# A nanobody against an ATP synthase subunit from Ketogulonicigenium vulgare

The surface covered by this nanobody is a patch of β-strands bearing aromatic and aliphatic side chains, bordered by loops that carry charged and polar groups. It belongs to an ATP synthase subunit from Ketogulonicigenium vulgare, of which the sequence here may be a single domain.

Target: MWAGDGNRSLEVRVSFDRLYAYKPEVLLSLAAVDSAREQNLRYDLRVKDVDTNGFTIHFATWSDTRISLATVSWFAFGTAQ

Starting nanobody: QVQLVESGGGSVQAGGSLRLSCAASGSTLRNYVVGWFRQAPGKEREGVAALVPSFGLTYYADSVKGRFTVSLDNAKNTVYLQMNSLKPEDTALYYCAAVRFTPNQEVDDDSYDYWGQGTQVTVSA

Predicted starting complex, target first:
């Protein structure tokens, strides 16, 4: 996210260590962010593609925003297999 | 270590309301994921609702969504389950359970370390 300009995004797949019987609920939190002093902080943090095996973190920014670090915490809960 | 004691169960007619309490001692529930579970005779235990105090978030099973509300009274270290518009199929033994909240955690109905004794809810037609 630090390099470039305009619309930029990352996706990170997280695999569960356990097996859920059904698609669990997943919550995300931005635990830390380090952005450049001279530009506005802009971000969109979403969970995507939740299934019984994992989920995808989608982290996006746009315009002249520069982000050097973002730490995302997550939490999943659901029914055991 | 936390000890959990449920109360507030009883008999009620369909359409009625009950409020269950889960009083905790030994540790503050703010640092825990708290879940409500129920088990009807001849059925598997199922999760009903959960509260994640650190995120300020609640979760409900589809069968109770819109009818049940979970909340925390931090001062009393007590979690409540408000059950409205009760149906005969809500009849079950209700348990509260807790597990310490940690970041990047996977929780299911086998994850909870601390359990109350259960309180019976009976809904008559």

Residues are numbered sequentially along each chain, without an antibody numbering scheme. All structures and binding effects described here come from computation, not experiment.

In the starting model, binder residues N104, Q105 and V107 of CDR3 pair their backbone with target W74, A76 and G78. Target F75 and F77 meet side chains from the CDRs, while binder E106 and D108 reach the target loop around R18. Each round mutates the baseline, meaning the best design so far.

## Round 1: E106Y/D109I

Replacing two CDR3 acids through E106Y/D109I is predicted to impair binding. In the baseline, E106 hydrogen-bonds to the backbone of target D17 and R18, and D109 to that of target A80. The mutant cannot be placed reliably, so loss of these bonds is only a possible explanation. The starting design remains the baseline.

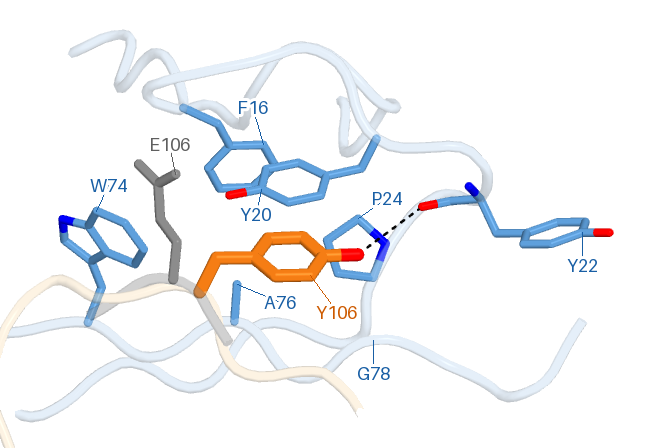
E106Y is shown near target F16, Y20 and W74, with the old side chain gray, the new one orange and target residues blue. Here and below, any dashes link polar atoms that lie close in one sampled model; a bond that most other predictions lack is treated as absent in the text.

## Round 2: E106Q/D109E

E106Q/D109E, at the same positions, is predicted to improve binding. Q106 keeps the hydrogen bonds to the target loop, adds packing against target Y20 and no longer holds a negative charge beside target D17. E109 contacts target T79 and A80 as the aspartate does. Relief of repulsion plausibly outweighs some lost packing by binder D108, although this pair cannot apportion the credit. Both mutations enter the baseline.

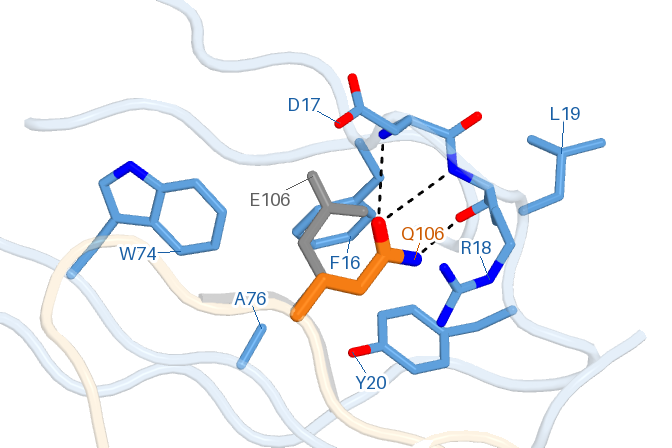
E106Q is shown with target F16, D17, R18, Y20 and W74.

## Round 3: F101Y/S111F

With F101Y/S111F in CDR3, predicted binding is greatly reduced. F101 rests against target F75, whereas Y101 only grazes it. Position 111 has marginal contact with target R18 as either serine or phenylalanine. Weaker aromatic packing may contribute, as may the added bulk at 111. Neither mutation is kept.

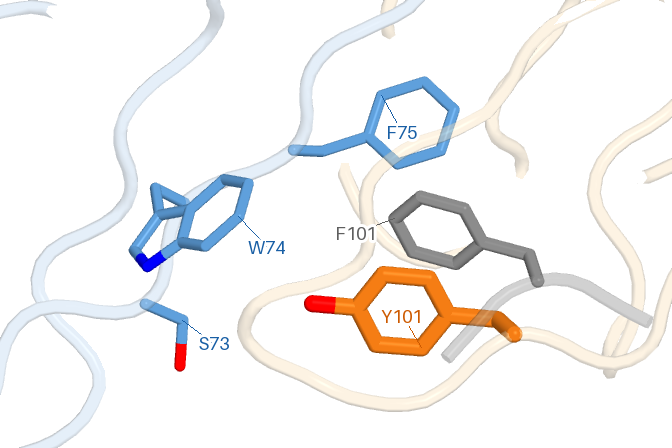
F101Y is shown beside target S73, W74 and F75.

## Round 4: N104H/Q105S

The CDR3 pair N104H/Q105S ranks far lower and is discarded. The original residues pair with the backbone of target W74 and A76, while N104 lies against target W74 and Q105 against F75. Histidine and serine could in principle make the same backbone bonds, but the mutant's binding mode is too uncertain to reveal the cause.

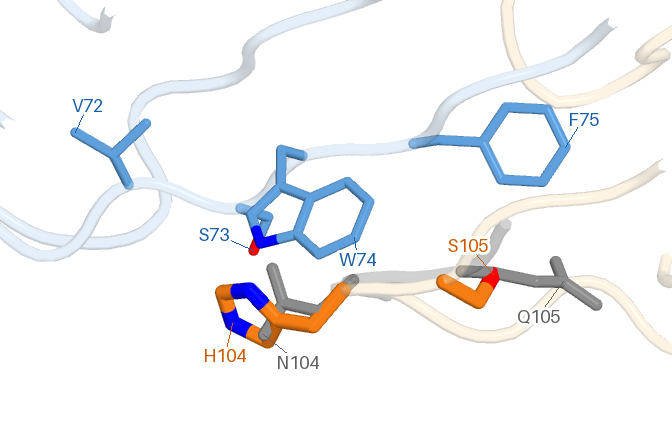
N104H/Q105S is shown along target V72, S73, W74 and F75.

## Round 5: E109L

E109L is predicted to be deleterious. The CDR3 glutamate leans on target T79 and hydrogen-bonds to the backbone of A80, while leucine makes no persistent target contact. This edge of the site seems to suit a side chain that can accept a hydrogen bond. E109 stays.

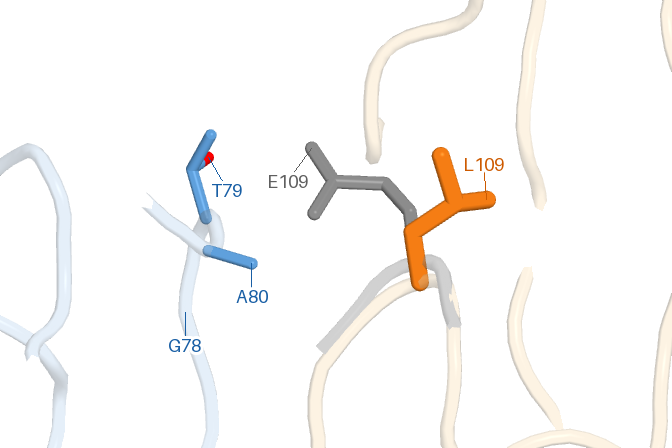
E109L is shown near target G78, T79 and A80.

## Round 6: D108Q

Predicted binding is reduced by D108Q in CDR3. Glutamine preserves the contact with target A80 but gives up the salt bridge to target R18. Binder D110 takes over pairing with that arginine, and binder F55 loses contact with target S29. The substitute bridge apparently does not compensate, and D108 is retained.

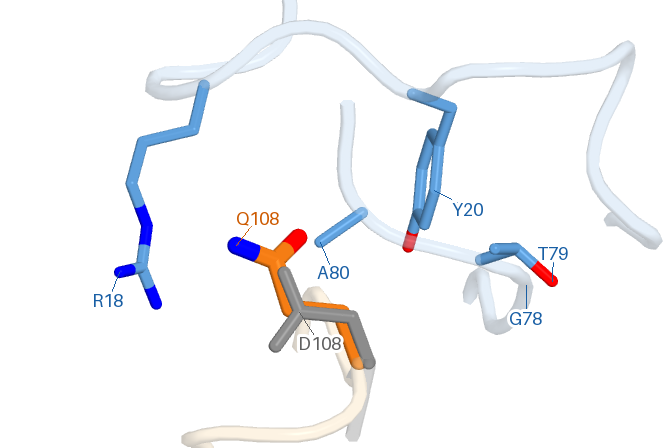
D108Q is shown with target R18, Y20, T79 and A80.

## Round 7: F101Y/Q106E

F101Y/Q106E is inferior by the score. Here Y101 maintains the packing against target F75. E106 forms a salt bridge with target R18, but returns a negative charge to the neighborhood of D17 and loses contact with Y20. Repulsion is a reasonable suspect, though the tyrosine's share is unresolved. The baseline is unchanged.

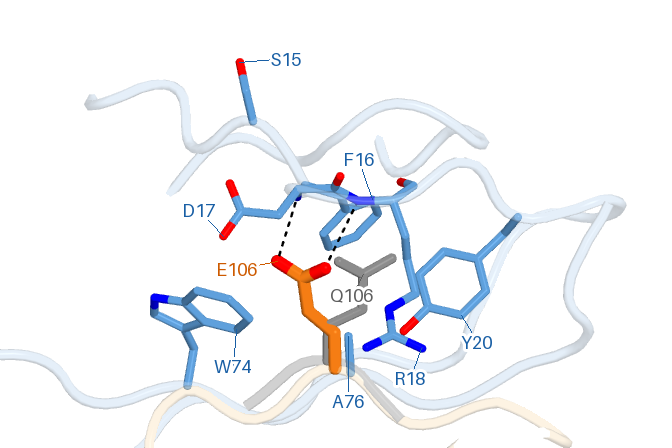
Q106E is shown among target D17, R18, Y20 and W74.

## Round 8: F55K

F55K, in CDR2, is predicted to be neutral. Phenylalanine lies against target L27 and S29, whereas lysine merely brushes S29. Since this packing disappears at little cost, position 55 is probably peripheral: a visible contact need not be an important one. The baseline keeps F55.

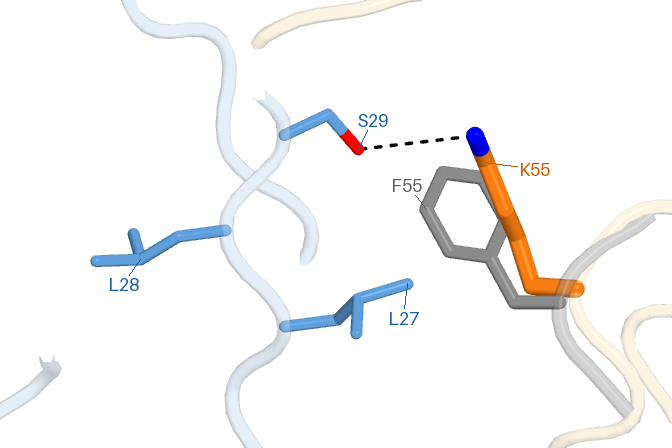
F55K is shown beside target L27, L28 and S29.

## Round 9: Y59W/D110N

Y59W/D110N, spanning CDR2 and CDR3, ranks higher and becomes the baseline. Tryptophan meets target F77 as tyrosine does, and residue 110 stays at the fringe of target A80. Binder E109 gains packing against A80. These small differences do not clearly explain the result; either the larger ring or the removal of a charge from an acidic stretch of CDR3 could matter.

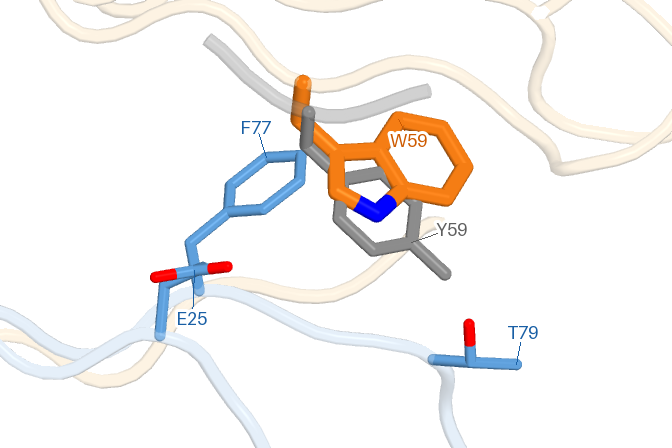
Y59W is shown with target E25, F77 and T79.

## Round 10: L57F

L57F in CDR2 is predicted to be beneficial. Leucine contacts target L27 and F75, and phenylalanine keeps both while extending to E25 and F77. The broad, flat ring appears to cover the largely hydrophobic surface across these strands more completely. F57 is carried forward.

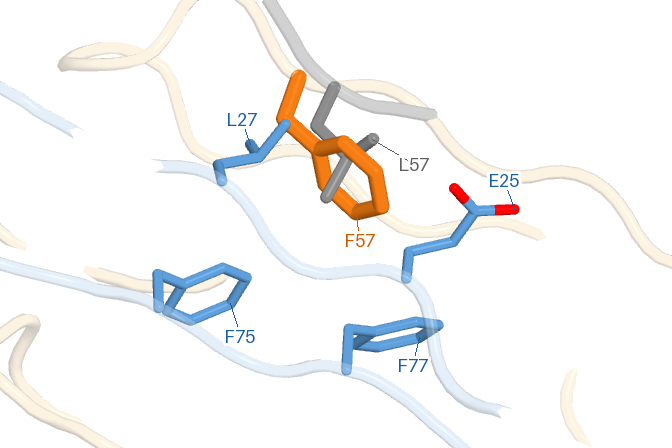
L57F is shown against target E25, L27, F75 and F77.

## Round 11: W59Y

The reversion W59Y leaves predicted binding essentially unchanged. Either ring sits against target F77, so the extra size of tryptophan seems unnecessary, at least with F57 present. This hints that D110N contributes in round 9, without establishing it. W59 remains in the baseline.

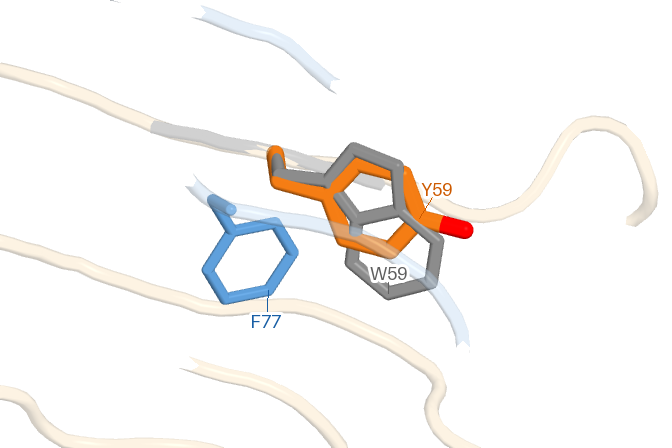
W59Y is shown next to target F77.

## Round 12: V33I/F101Y

V33I/F101Y, in CDR1 and CDR3, is predicted to impair binding severely. Both new residues still touch target F75, and I33 also reaches F77. Their neighbors change, however: binder V52 shifts from target F75 to F77, and binder F57 loses target E25 and F75. Added bulk may crowd a closely fitted cluster, though neither mutation can be blamed alone. Both are dropped.

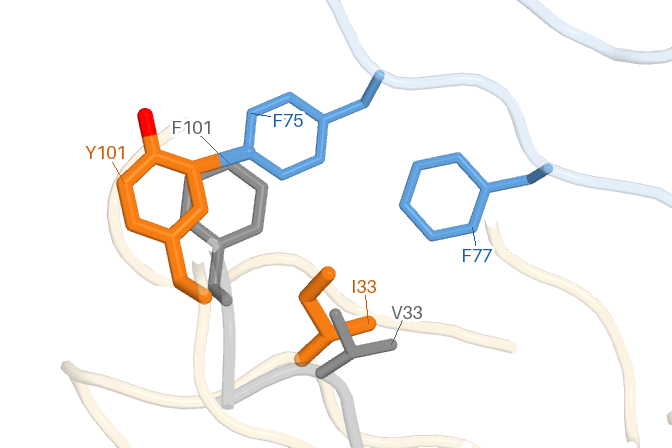
V33I/F101Y is shown with target F75 and F77.

## Round 13: F57I/E109D

By the score, F57I/E109D is far inferior, and the baseline stands. Isoleucine retains target L27 but gives up E25, F75 and F77. The shorter acid at 109 still touches target T79 but loses its packing and hydrogen bond with A80. Both mutations shorten the binder's reach, and both may contribute.

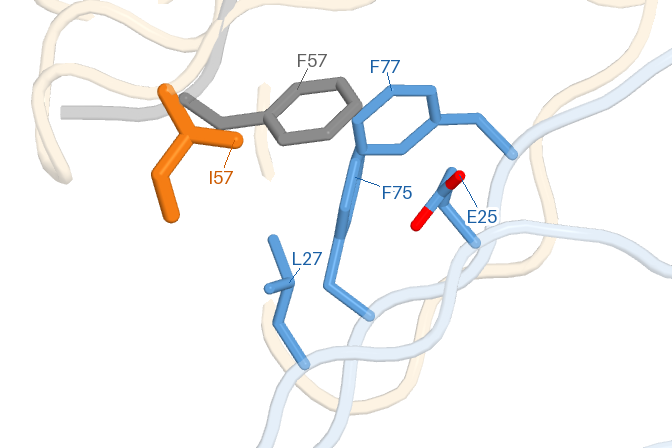
F57I is shown near target E25, L27, F75 and F77.

## Round 14: Q106E

On its own, Q106E ranks lower. As in round 7, glutamate keeps the hydrogen bonds to the target loop backbone and gains a salt bridge with R18, but sits close to D17 and loses packing with Y20. The isolated mutation supports a preference for the neutral amide, probably because the salt bridge does not repay the nearby like charge and lost packing. Q106 stays.

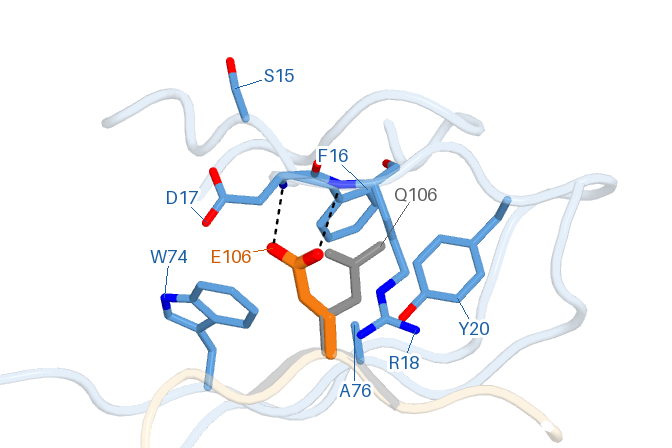
Q106E is shown with target F16, D17, R18 and Y20.

## Round 15: N104P

Predicted binding is about the same with N104P in CDR3. Proline still lies against target W74, but the hydrogen bonds to that residue vanish, as does the contact of binder Q105 with target F75. The contacts do not explain this tolerance; proline may compensate by stiffening the loop. N104 is kept.

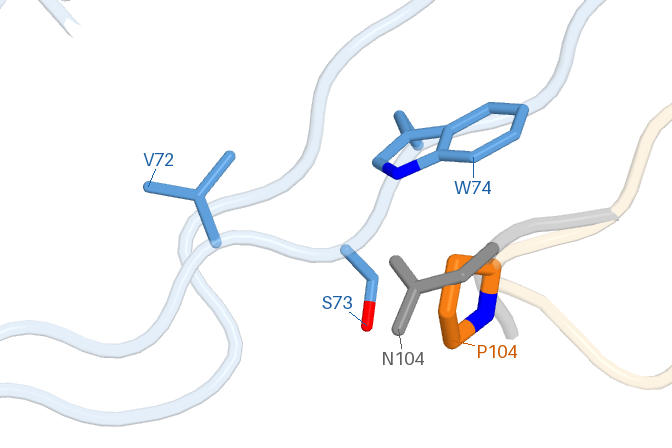
N104P is shown beside target V72, S73 and W74.

## Round 16: F57E

F57E is predicted to be strongly deleterious and is not adopted. Glutamate touches only target L27, abandoning E25, F75 and F77. Besides removing the ring, it brings a carboxylate to a mostly nonpolar patch edged by an acid, which probably adds desolvation and electrostatic costs.

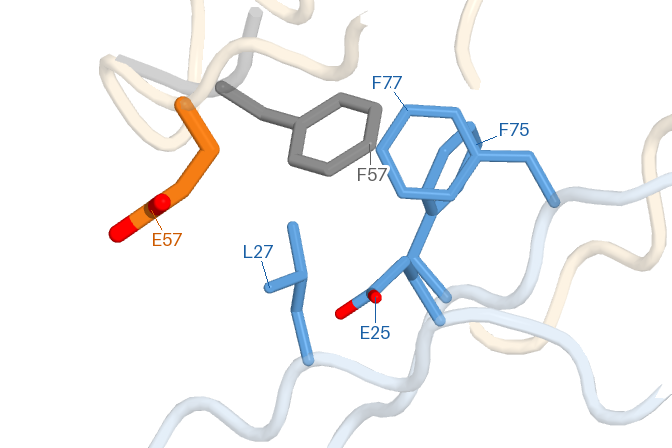
F57E is shown with target E25, L27, F75 and F77.

## Round 17: V107P/E109I

The CDR3 combination V107P/E109I ranks far lower. In the baseline, V107 pairs with the backbone of target A76 and G78 and nestles against F75 and F77, while E109 hydrogen-bonds to target A80. No dependable arrangement emerges for the mutant. On chemical grounds, proline lacks the amide hydrogen used in strand pairing, and the isoleucine side chain cannot accept a hydrogen bond. Neither is carried forward.

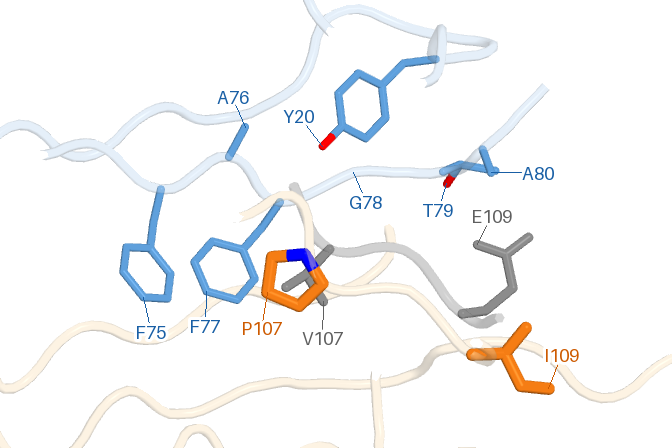
V107P/E109I is shown with target Y20 and the segment from F75 to A80.

## Round 18: F57L/Q106R

With F57L/Q106R, predicted binding is sharply reduced. Leucine now contacts only target L27. Arginine preserves the packing at 106, but its hydrogen bonds move from the backbone of target D17 and R18 to that of R18 and L19, and binder D108 loses its salt bridge to R18. Round 10 already disfavors leucine, so any further cost of a positive charge beside R18 is uncertain. The baseline holds.

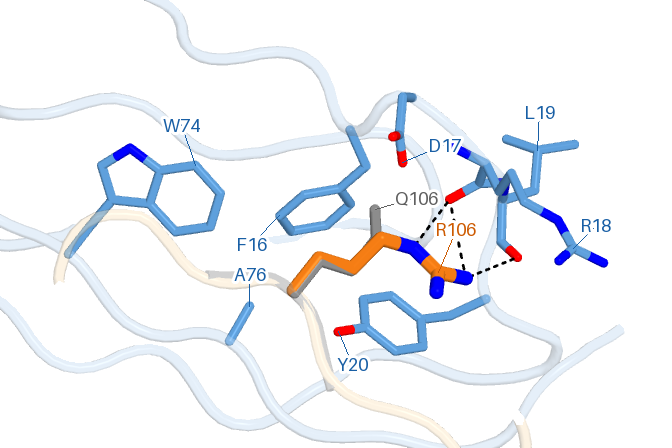
Q106R is shown among target D17, R18, L19, Y20 and W74.

## Round 19: F101P

F101P in CDR3 is predicted to impair binding. Proline itself still meets target F75, but binder V33 and V52 both lose that ring, and binder F57 loses target E25. New contacts by binder V52 and W59 apparently do not compensate. F101 may therefore help organize its neighbors, and it is retained.

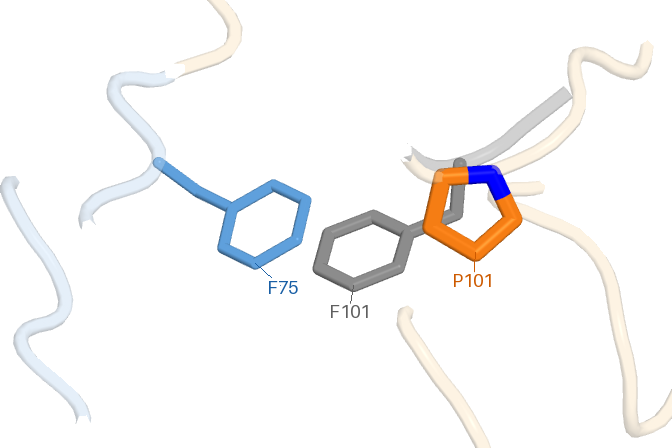
F101P is shown next to target F75.

## The final design: L57F/Y59W/E106Q/D109E/D110N

The best design is the baseline established in round 10. It ranks far higher than the starting nanobody, and its interface is modelled with confidence.

Final nanobody: QVQLVESGGGSVQAGGSLRLSCAASGSTLRNYVVGWFRQAPGKEREGVAALVPSFGFTWYADSVKGRFTVSLDNAKNTVYLQMNSLKPEDTALYYCAAVRFTPNQQVDENSYDYWGQGTQVTVSA

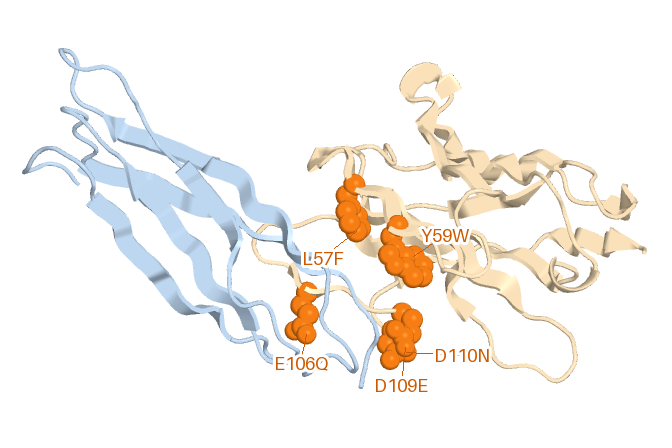
The whole final complex is shown with the target pale blue, the binder pale orange and the side chains of L57F/Y59W/E106Q/D109E/D110N as orange spheres.

## What this target wants from a binder

The predictions favor a CDR3 that pairs with the target backbone from W74 to G78, notably through binder Q105 and V107, alongside a fitted hydrophobic cover for target L27, F75 and F77. At binder position 57, phenylalanine spans that patch better than the aliphatic or acidic residues tried. V33 and F101 are best left in place: proline at 101 ranks lower, as does every design with tyrosine there, although tyrosine is never tested alone.

At the polar border, the predictions favor neutral glutamine at binder 106 beside target D17, aspartate at 108 to pair with target R18, and a hydrogen-bond acceptor such as glutamate at 109 to reach target A80. There is more latitude at binder positions 55, 59 and 104, where lysine, tyrosine and proline, respectively, are each predicted to be neutral.

The predictions argue against negative charge at binder 57 or 106, loss of the acid at 108 and aliphatic side chains at 109. Evidence from paired mutations also counsels against extra bulk around target F75, tyrosine or arginine at binder 106, proline at 107 and the combination N104H/Q105S.